# Designing a minibinder against Mini-ribonuclease 3

The target was Mini-ribonuclease 3 from Bacillota.

Target sequence: MSELPSSLALAYLGDAVLEIYVRHRLVTAGPAPVRDLHRATAARVSAVAQAAVWDKLAPELTAEEAAVARRARNAHPAHAPRGARPEHHLSTALEAFLGYLYLRGEHERLATLLTGSGINFPKFFSQLRRRTNQPGIGR

Starting binder sequence: QSKYYKWLQKMTRLIEIGNKNFKDFSPDLKKAFLELAKLFVGGQPKTPEEKEEHIEVLKELKELLEKELGDSEDAKEMVKLAEEVIKILQ

The predicted pose of the binder on its target:
Amino acid sequence: MSELPSSLALAYLGDAVLEIYVRHRLVTAGPAPVRDLHRATAARVSAVAQAAVWDKLAPELTAEEAAVARRARNAHPAHAPRGARPEHHLSTALEAFLGYLYLRGEHERLATLLTGSGINFPKFFSQLRRRTNQPGIGR
Amino acid sequence: QSKYYKWLQKMTRLIEIGNKNFKDFSPDLKKAFLELAKLFVGGQPKTPEEKEEHIEVLKELKELLEKELGDSEDAKEMVKLAEEVIKILQ
Repeated sequence: MSELPSSLALAYLGDAVLEIYVRHRLVTAGPAPVRDLHRATAARVSAVAQAAVWDKLAPELTAEEAAVARRARNAHPAHAPRGARPEHHLSTALEAFLGYLYLRGEHERLATLLTGSGINFPKFFSQLRRRTNQPGIGR
Repeated sequence: QSKYYKWLQKMTRLIEIGNKNFKDFSPDLKKAFLELAKLFVGGQPKTPEEKEEHIEVLKELKELLEKELGDSEDAKEMVKLAEEVIKILQ
């Protein structure tokens, strides 16, 4: 049963998922110079990584989600630098978990875990999925 | 709009300084900062209930900073930024 990509491939995807969630919310919240949007994105991504290090997300994970995160943490390459900090392993696990949720289409779950509140991301996907057979609208 | 941009600038700077100092924070201060960081991505609060939640988290953060790190220049800047954000939300 090889349904899941490797933990590193999941983390590769999850990095982009975290980035797109933060950017989507910041760009739709109101007008701001792009330079400030970049700074805000970097600050938020860093705070999420630190939350993962302190297990702030662990109480909100289902057993299945926790198992995926543990697999990613345990799959860390044997060649990782000796004395690698624990937060490095947890960052990879967080990203793999986010990639996993994205591949399953768990967008409301992603929004809840990343923000703690509803964001317009589920509404955005609902609008894209709404196809009315109108001329010029893709499927 | 003007208020959103001011809010974004102050919150971004506040989170940046907190990230820089996070490893040196007490457990209570770490928890308060992470609660604030969660609220940050949600954007500027719109409802009175959301504003009150943000203000309460900002006040708790400010109190912990003053109590535990009062002489730190970074802590003083964070307190000032927290006060500024509270004014924007009121």

Every structure and effect reported here was predicted by computer rather than measured.

## 1. F40H

Once the binder acquired F40H, the complex was predicted to be far more stable. Phe40, on the binder's second helix, had rested against target Ala40 and Arg44. Histidine kept only the Arg44 contact, while binder Thr12 gained a hydrogen bond to that arginine and binder Ile15 settled against it. A smaller, more polar ring may have suited this charged neighbour. The change was carried forward.

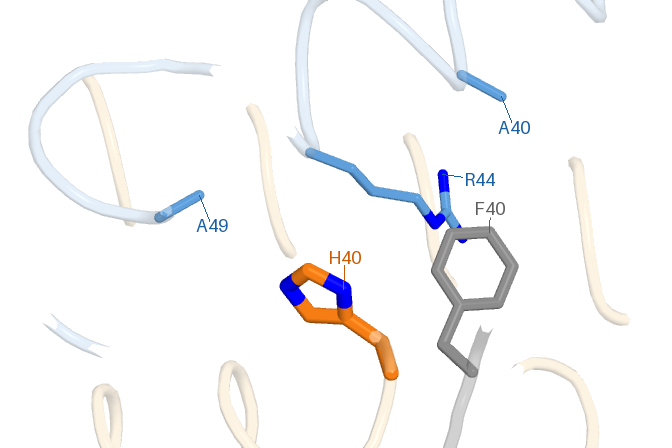
F40H near target Ala40 and Arg44, with the old side chain gray, the new one orange and target residues blue. Each close-up shows one of several predicted models, with close polar atoms joined by dashes; the discussion ignores those that don't recur across predictions.

## 2. K38Y

With K38Y, the modelled binder appeared to hold the target less tightly than the best design so far. Binder Lys38, on the second helix, had touched target Ala52 and Lys56 and formed a salt bridge with Asp55. Tyrosine added target Val53 and Gly116 but left Asp55, a loss that a new bridge from binder Glu35 to target Lys56 apparently could not repay. The change was dropped.

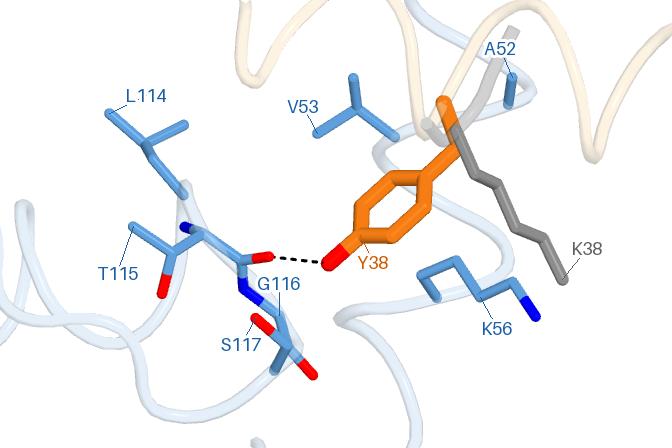
K38Y beside target Ala52, Val53, Lys56 and Gly116.

## 3. L34K+K38Y

Upon L34K+K38Y, the complex was expected to form more readily. Leu34, on the binder's second helix, had touched only target Ala52; lysine added Ala51 and a salt bridge to Asp55. Binder Tyr38 lay against target Ala52, Val53 and Lys56, while binder Glu35 paired with target Lys56 and binder Ala37 met target Ala49.

Since K38Y alone had done worse, Lys34 probably rescued it by taking over the pairing with target Asp55 from one helical turn away. Both changes were kept alongside F40H.

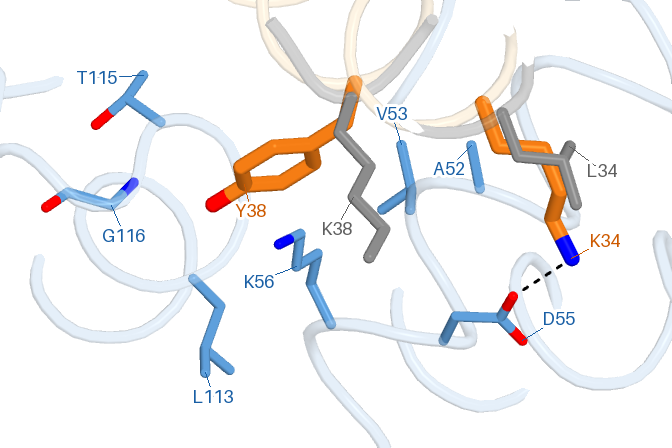
L34K+K38Y with target Ala52, Val53, Asp55 and Lys56.

## 4. N19D+Y38K

Against the best design so far, N19D+Y38K lost on predicted binding. On the binder's first helix, Asp19 kept asparagine's hydrogen bond to target Ser46 and touched Val48, but gave up the bond to the Ala43 backbone. Binder Lys38 lacked tyrosine's contacts with target Ala52 and Val53, and binder Glu35 lost its salt bridge. Either change could have been responsible, and neither was kept.

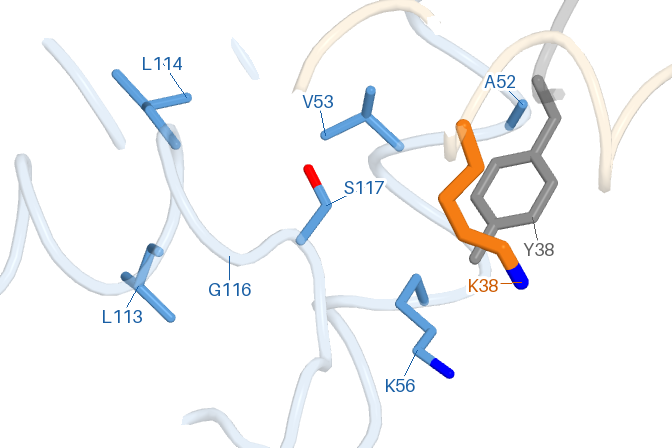
Y38K near target Ala52, Val53 and Lys56.

## 5. Y5R

Y5R was predicted to be neutral for binding. Tyr5, on the binder's first helix, had lain along target Ala32, Pro33 and Asp36, hydrogen bonding to the last. Arginine lost target Ala32 but formed a salt bridge with Asp36, which binder Leu8 and Gln9 also reached. Charge pairing seemed to offset the lost ring, and Tyr5 stayed.

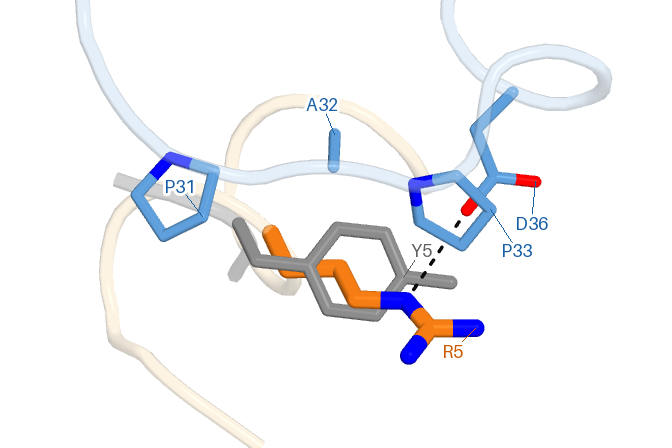
Y5R beside target Ala32, Pro33 and Asp36.

## 6. F22A+H40F

Introduced into the binder, F22A+H40F left the computed affinity about the same. Ala22, on the binder's first helix, nearly lost the contact phenylalanine had made with target Val48. Binder Phe40 touched target Ala43 and, like histidine, Arg44, to which it made a backbone hydrogen bond. Binder Thr12 lost its bond to that arginine, while binder Val41 moved against it.

Undoing the first design's large gain might have been expected to hurt. Histidine's advantage may have depended on its surroundings, or F22A may have compensated. The pair was not adopted.

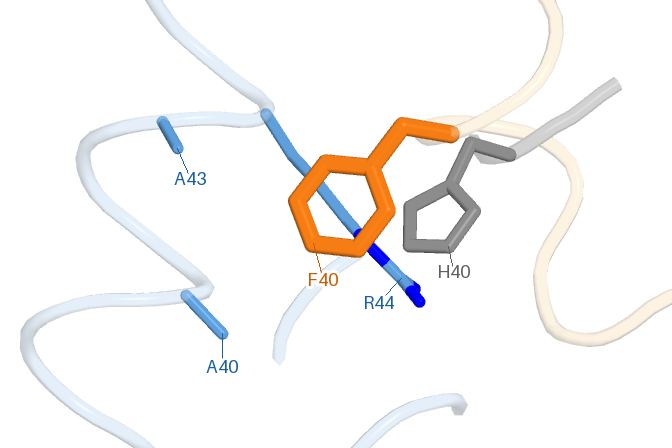
H40F with target Ala40, Ala43 and Arg44.

## 7. Y4F

When the binder acquired Y4F, the modelled complex was about as stable as before. Removing this first-helix hydroxyl erased a hydrogen bond to the backbone of target Leu26, but the ring still covered target Ala29, Gly30 and Pro31. The bond therefore seemed to contribute little. The binder retained Tyr4.

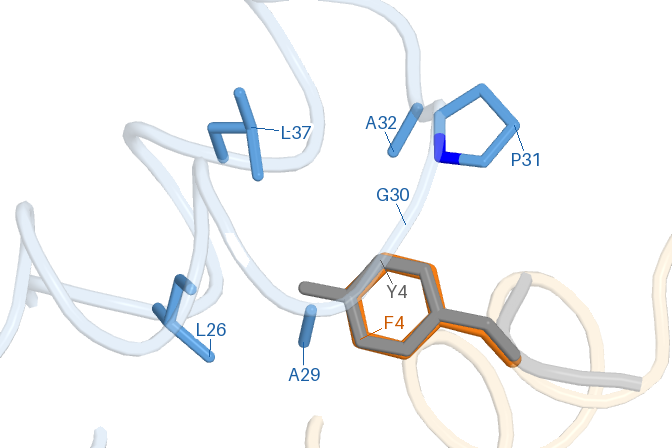
Y4F near target Leu26, Ala29, Gly30 and Pro31.

## 8. Y38Q+H40W

With Y38Q+H40W, the binder was predicted to bind far less tightly. Binder Gln38 bonded to the backbone of target Ser117 but lost Val53, and binder Glu35 lost its salt bridge. Binder Trp40 touched target Ala40 and Arg44, while binder Thr12 no longer bonded to that arginine. Losing one ring, enlarging the other, or both could explain the decline. Both changes were discarded.

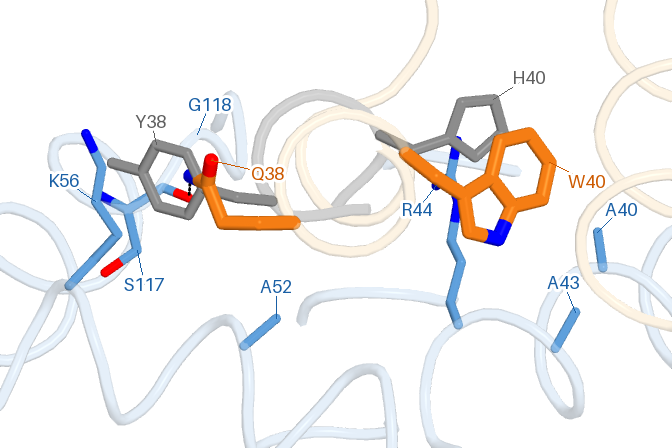
Y38Q+H40W among target Ala40, Arg44, Lys56 and Ser117.

## 9. K34I

Upon K34I, the complex was expected to form far less readily. Isoleucine kept target Ala52 but lost Ala51 and could not pair with Asp55; binder Ala37 also left target Ala49. As in the second design, an aliphatic residue here alongside binder Tyr38 fared poorly, suggesting that target Asp55 needed a positive partner. The binder kept Lys34.

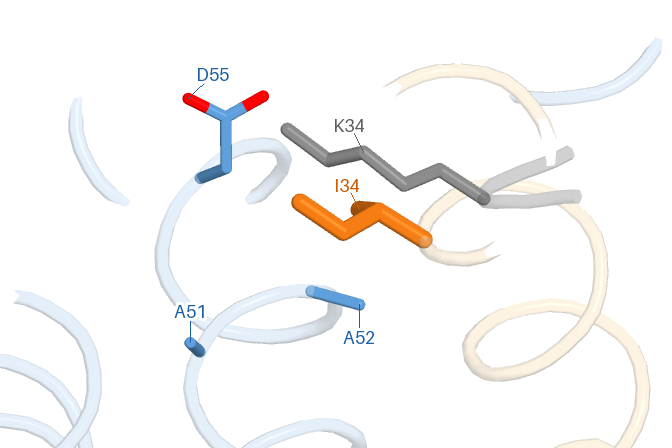
K34I beside target Ala51, Ala52 and Asp55.

## 10. Y38E

Compared with the best design so far, Y38E lost on computed binding. Glutamate only grazed target Ala52, Val53 and Lys56, where tyrosine had packed. It formed no salt bridge with that lysine, and the existing one from binder Glu35 disappeared. A complementary charge was apparently no substitute for a broad ring, so tyrosine remained.

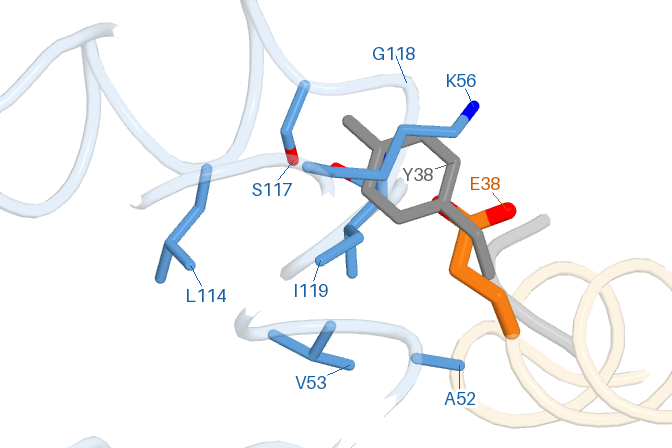
Y38E near target Ala52, Val53 and Lys56.

## 11. T12W

T12W was roughly neutral for modelled binding. On the binder's first helix, tryptophan preserved threonine's contacts with target Arg39 and Ala40 and exchanged a hydrogen bond to Arg44 for one to Asp36. Binder Val41 gained contact with target Arg44, while binder Tyr4 lost target Leu26 and Pro31. The site seemed to accept bulk without rewarding it, and the change was not kept.

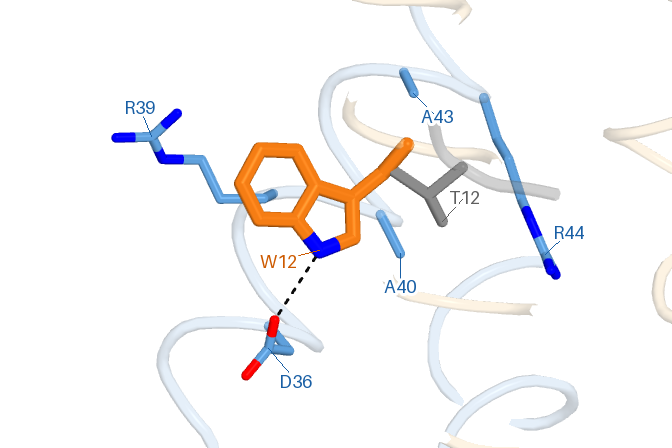
T12W with target Asp36, Arg39, Ala40 and Arg44.

## 12. E16Q

Placed in the binder, E16Q compromised the predicted affinity. Glu16, on the binder's first helix, had formed a salt bridge with target Arg39, whereas glutamine merely brushed Arg39 and Ala43. Because the two side chains are similar in size, the missing charge was the likely cause. Glutamate was retained.

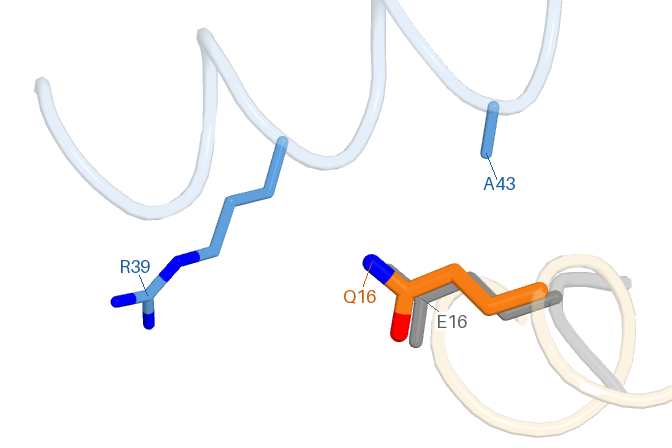
E16Q beside target Arg39 and Ala43.

## 13. E16R

Once the binder carried E16R, the complex was computed to be far less stable. It could not be placed reliably on the target, so its new contacts were unknown. Replacing the partner of target Arg39 with another arginine plausibly turned attraction into repulsion. The change was rejected.

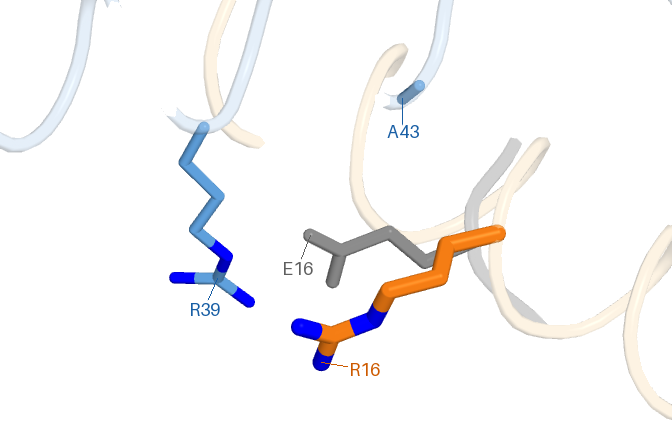
E16R laid onto the earlier design's pose, near target Arg39 and Ala43.

## 14. G42A

With G42A, the modelled binder appeared to hold the target more tightly. This second-helix position kept its backbone hydrogen bond to target Arg25. Elsewhere, binder Leu8, His40 and Val41 gained contacts with target Leu26, Ala40 and Arg44, respectively, while binder Tyr4 and Thr12 lost their hydrogen bonds to the target.

Alanine favors a helix more than glycine does and may have steadied this segment, although its own contacts did not explain the gain. The change was carried forward.

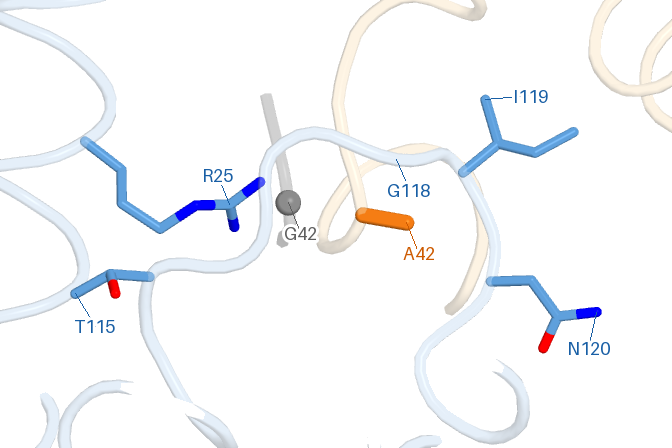
G42A near target Arg25, Gly118 and Ile119.

## 15. T12E+Y38V

Upon T12E+Y38V, the complex was predicted to form far less readily, and no dependable arrangement emerged. Binder Thr12 had touched target Arg39 and Ala40, while binder Tyr38 by now reached target Phe121 as well as Ala52, Val53 and Lys56. Burying a charge or shortening the aromatic side chain could each have been costly, but their effects could not be separated. Neither was kept.

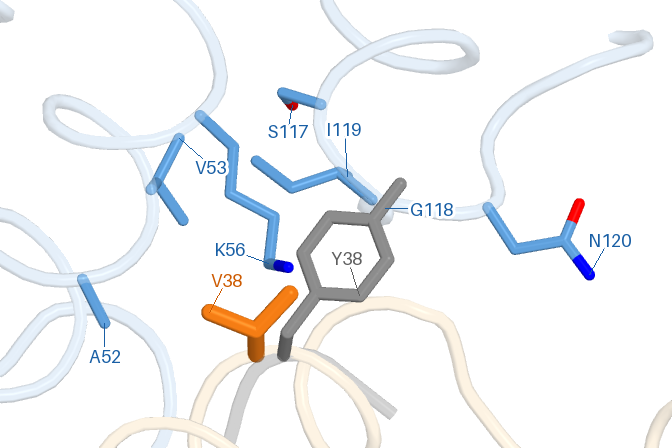
Y38V beside target Ala52, Val53 and Lys56.

## 16. E16Y

Against the best design so far, E16Y lost heavily on predicted binding. Tyrosine gave up the salt bridge to target Arg39 and found no consistent contact. The binder shifted, and its Lys34 left target Ala51, Ala52 and Asp55, suggesting that the glutamate had helped position both helices. The change was dropped.

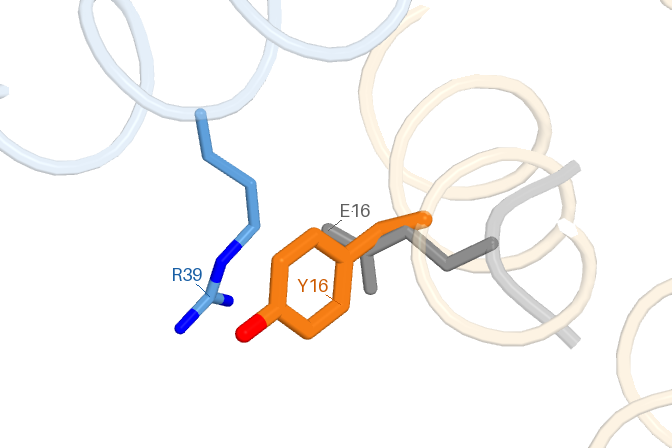
E16Y with target Arg39.

## 17. G43D

G43D was computed to be detrimental to binding. Gly43, in the loop after the binder's second helix, had scarcely met target Arg25 and Arg44. Aspartate formed a salt bridge with target Arg25, and binder Thr12 and Asn19 gained hydrogen bonds. However, binder Leu8 and His40 lost packing against the target, which may have outweighed those polar gains. Glycine stayed.

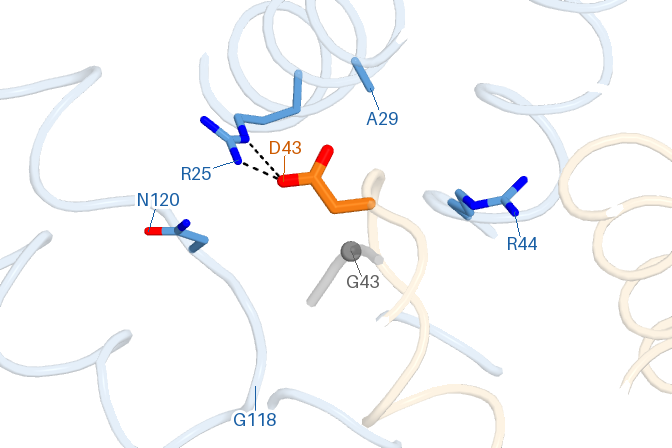
G43D near target Arg25 and Arg44.

## 18. Y38G

Introduced into the binder, Y38G severely reduced the expected affinity. Glycine retained only a faint contact with target Ala52 and none with Val53, Lys56 or Phe121, and binder Glu35 again lost its salt bridge. Removing the ring probably left this patch uncovered and may also have loosened the helix. The change was discarded.

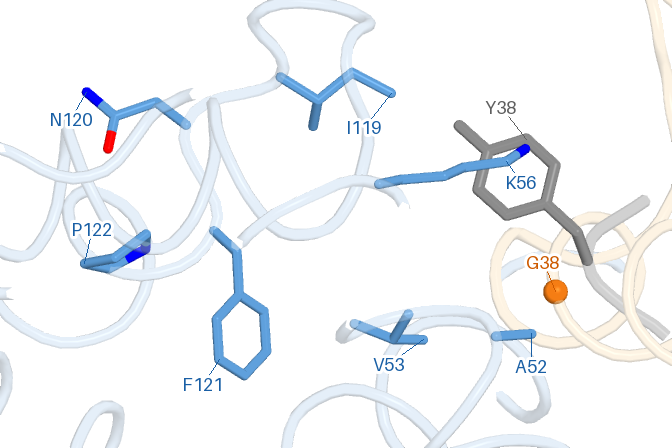
Y38G among target Ala52, Val53, Lys56 and Phe121.

## 19. F22Y

When the binder acquired F22Y, the predicted complex was about as stable as before. Either ring rested on target Val48, and the added hydroxyl found no hydrogen bond partner on the target. The binder kept Phe22.

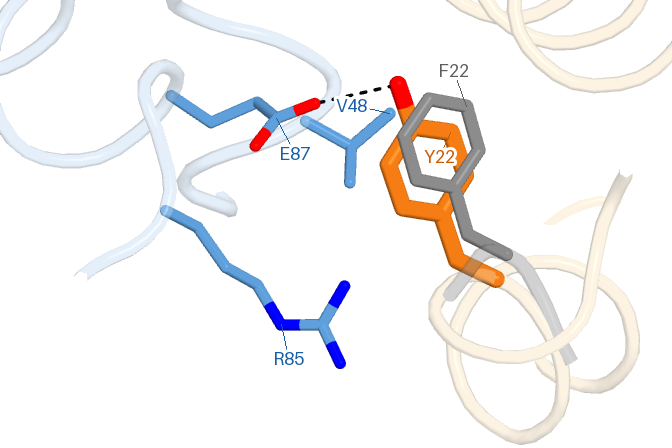
F22Y beside target Val48, Arg85 and Glu87.

## What the predictions favored

The best design overall was the fourteenth, carrying L34K+K38Y+F40H+G42A, and it was predicted to bind far better than the starting binder.

Final binder sequence: QSKYYKWLQKMTRLIEIGNKNFKDFSPDLKKAFKELAYLHVAGQPKTPEEKEEHIEVLKELKELLEKELGDSEDAKEMVKLAEEVIKILQ

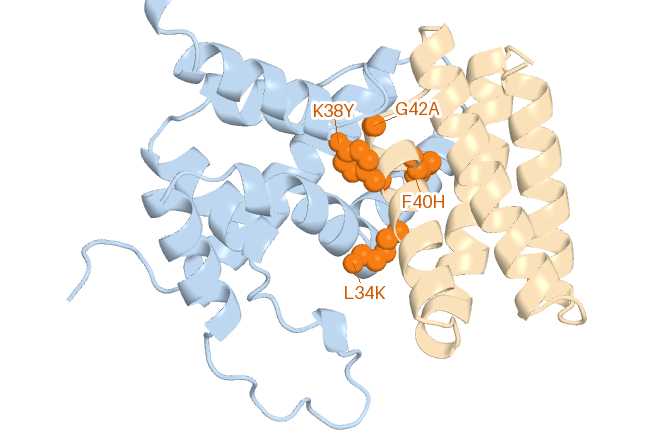
The whole final complex, with the target pale blue, the binder pale orange and side chains that differ from the start as orange spheres.

The predictions favored two charged anchors on the binder: an acidic residue at 16 facing target Arg39, and lysine at 34 facing target Asp55. With that lysine present, they favored tyrosine at binder position 38, covering target Ala52, Val53, Lys56 and Phe121 while binder Glu35 paired with target Lys56. Histidine at binder position 40, beside target Arg44, helped greatly at first, though its later importance was less certain. Alanine was preferred to glycine at binder position 42. The changes tried singly at binder positions 4, 5, 12 and 22 made little difference.

The predictions argued against neutralizing or reversing the binder's charge at 16, leaving target Asp55 unpaired, or replacing binder Tyr38 with glycine or glutamate. They also disfavored aspartate at binder position 43, where a new salt bridge came with a loss of existing packing.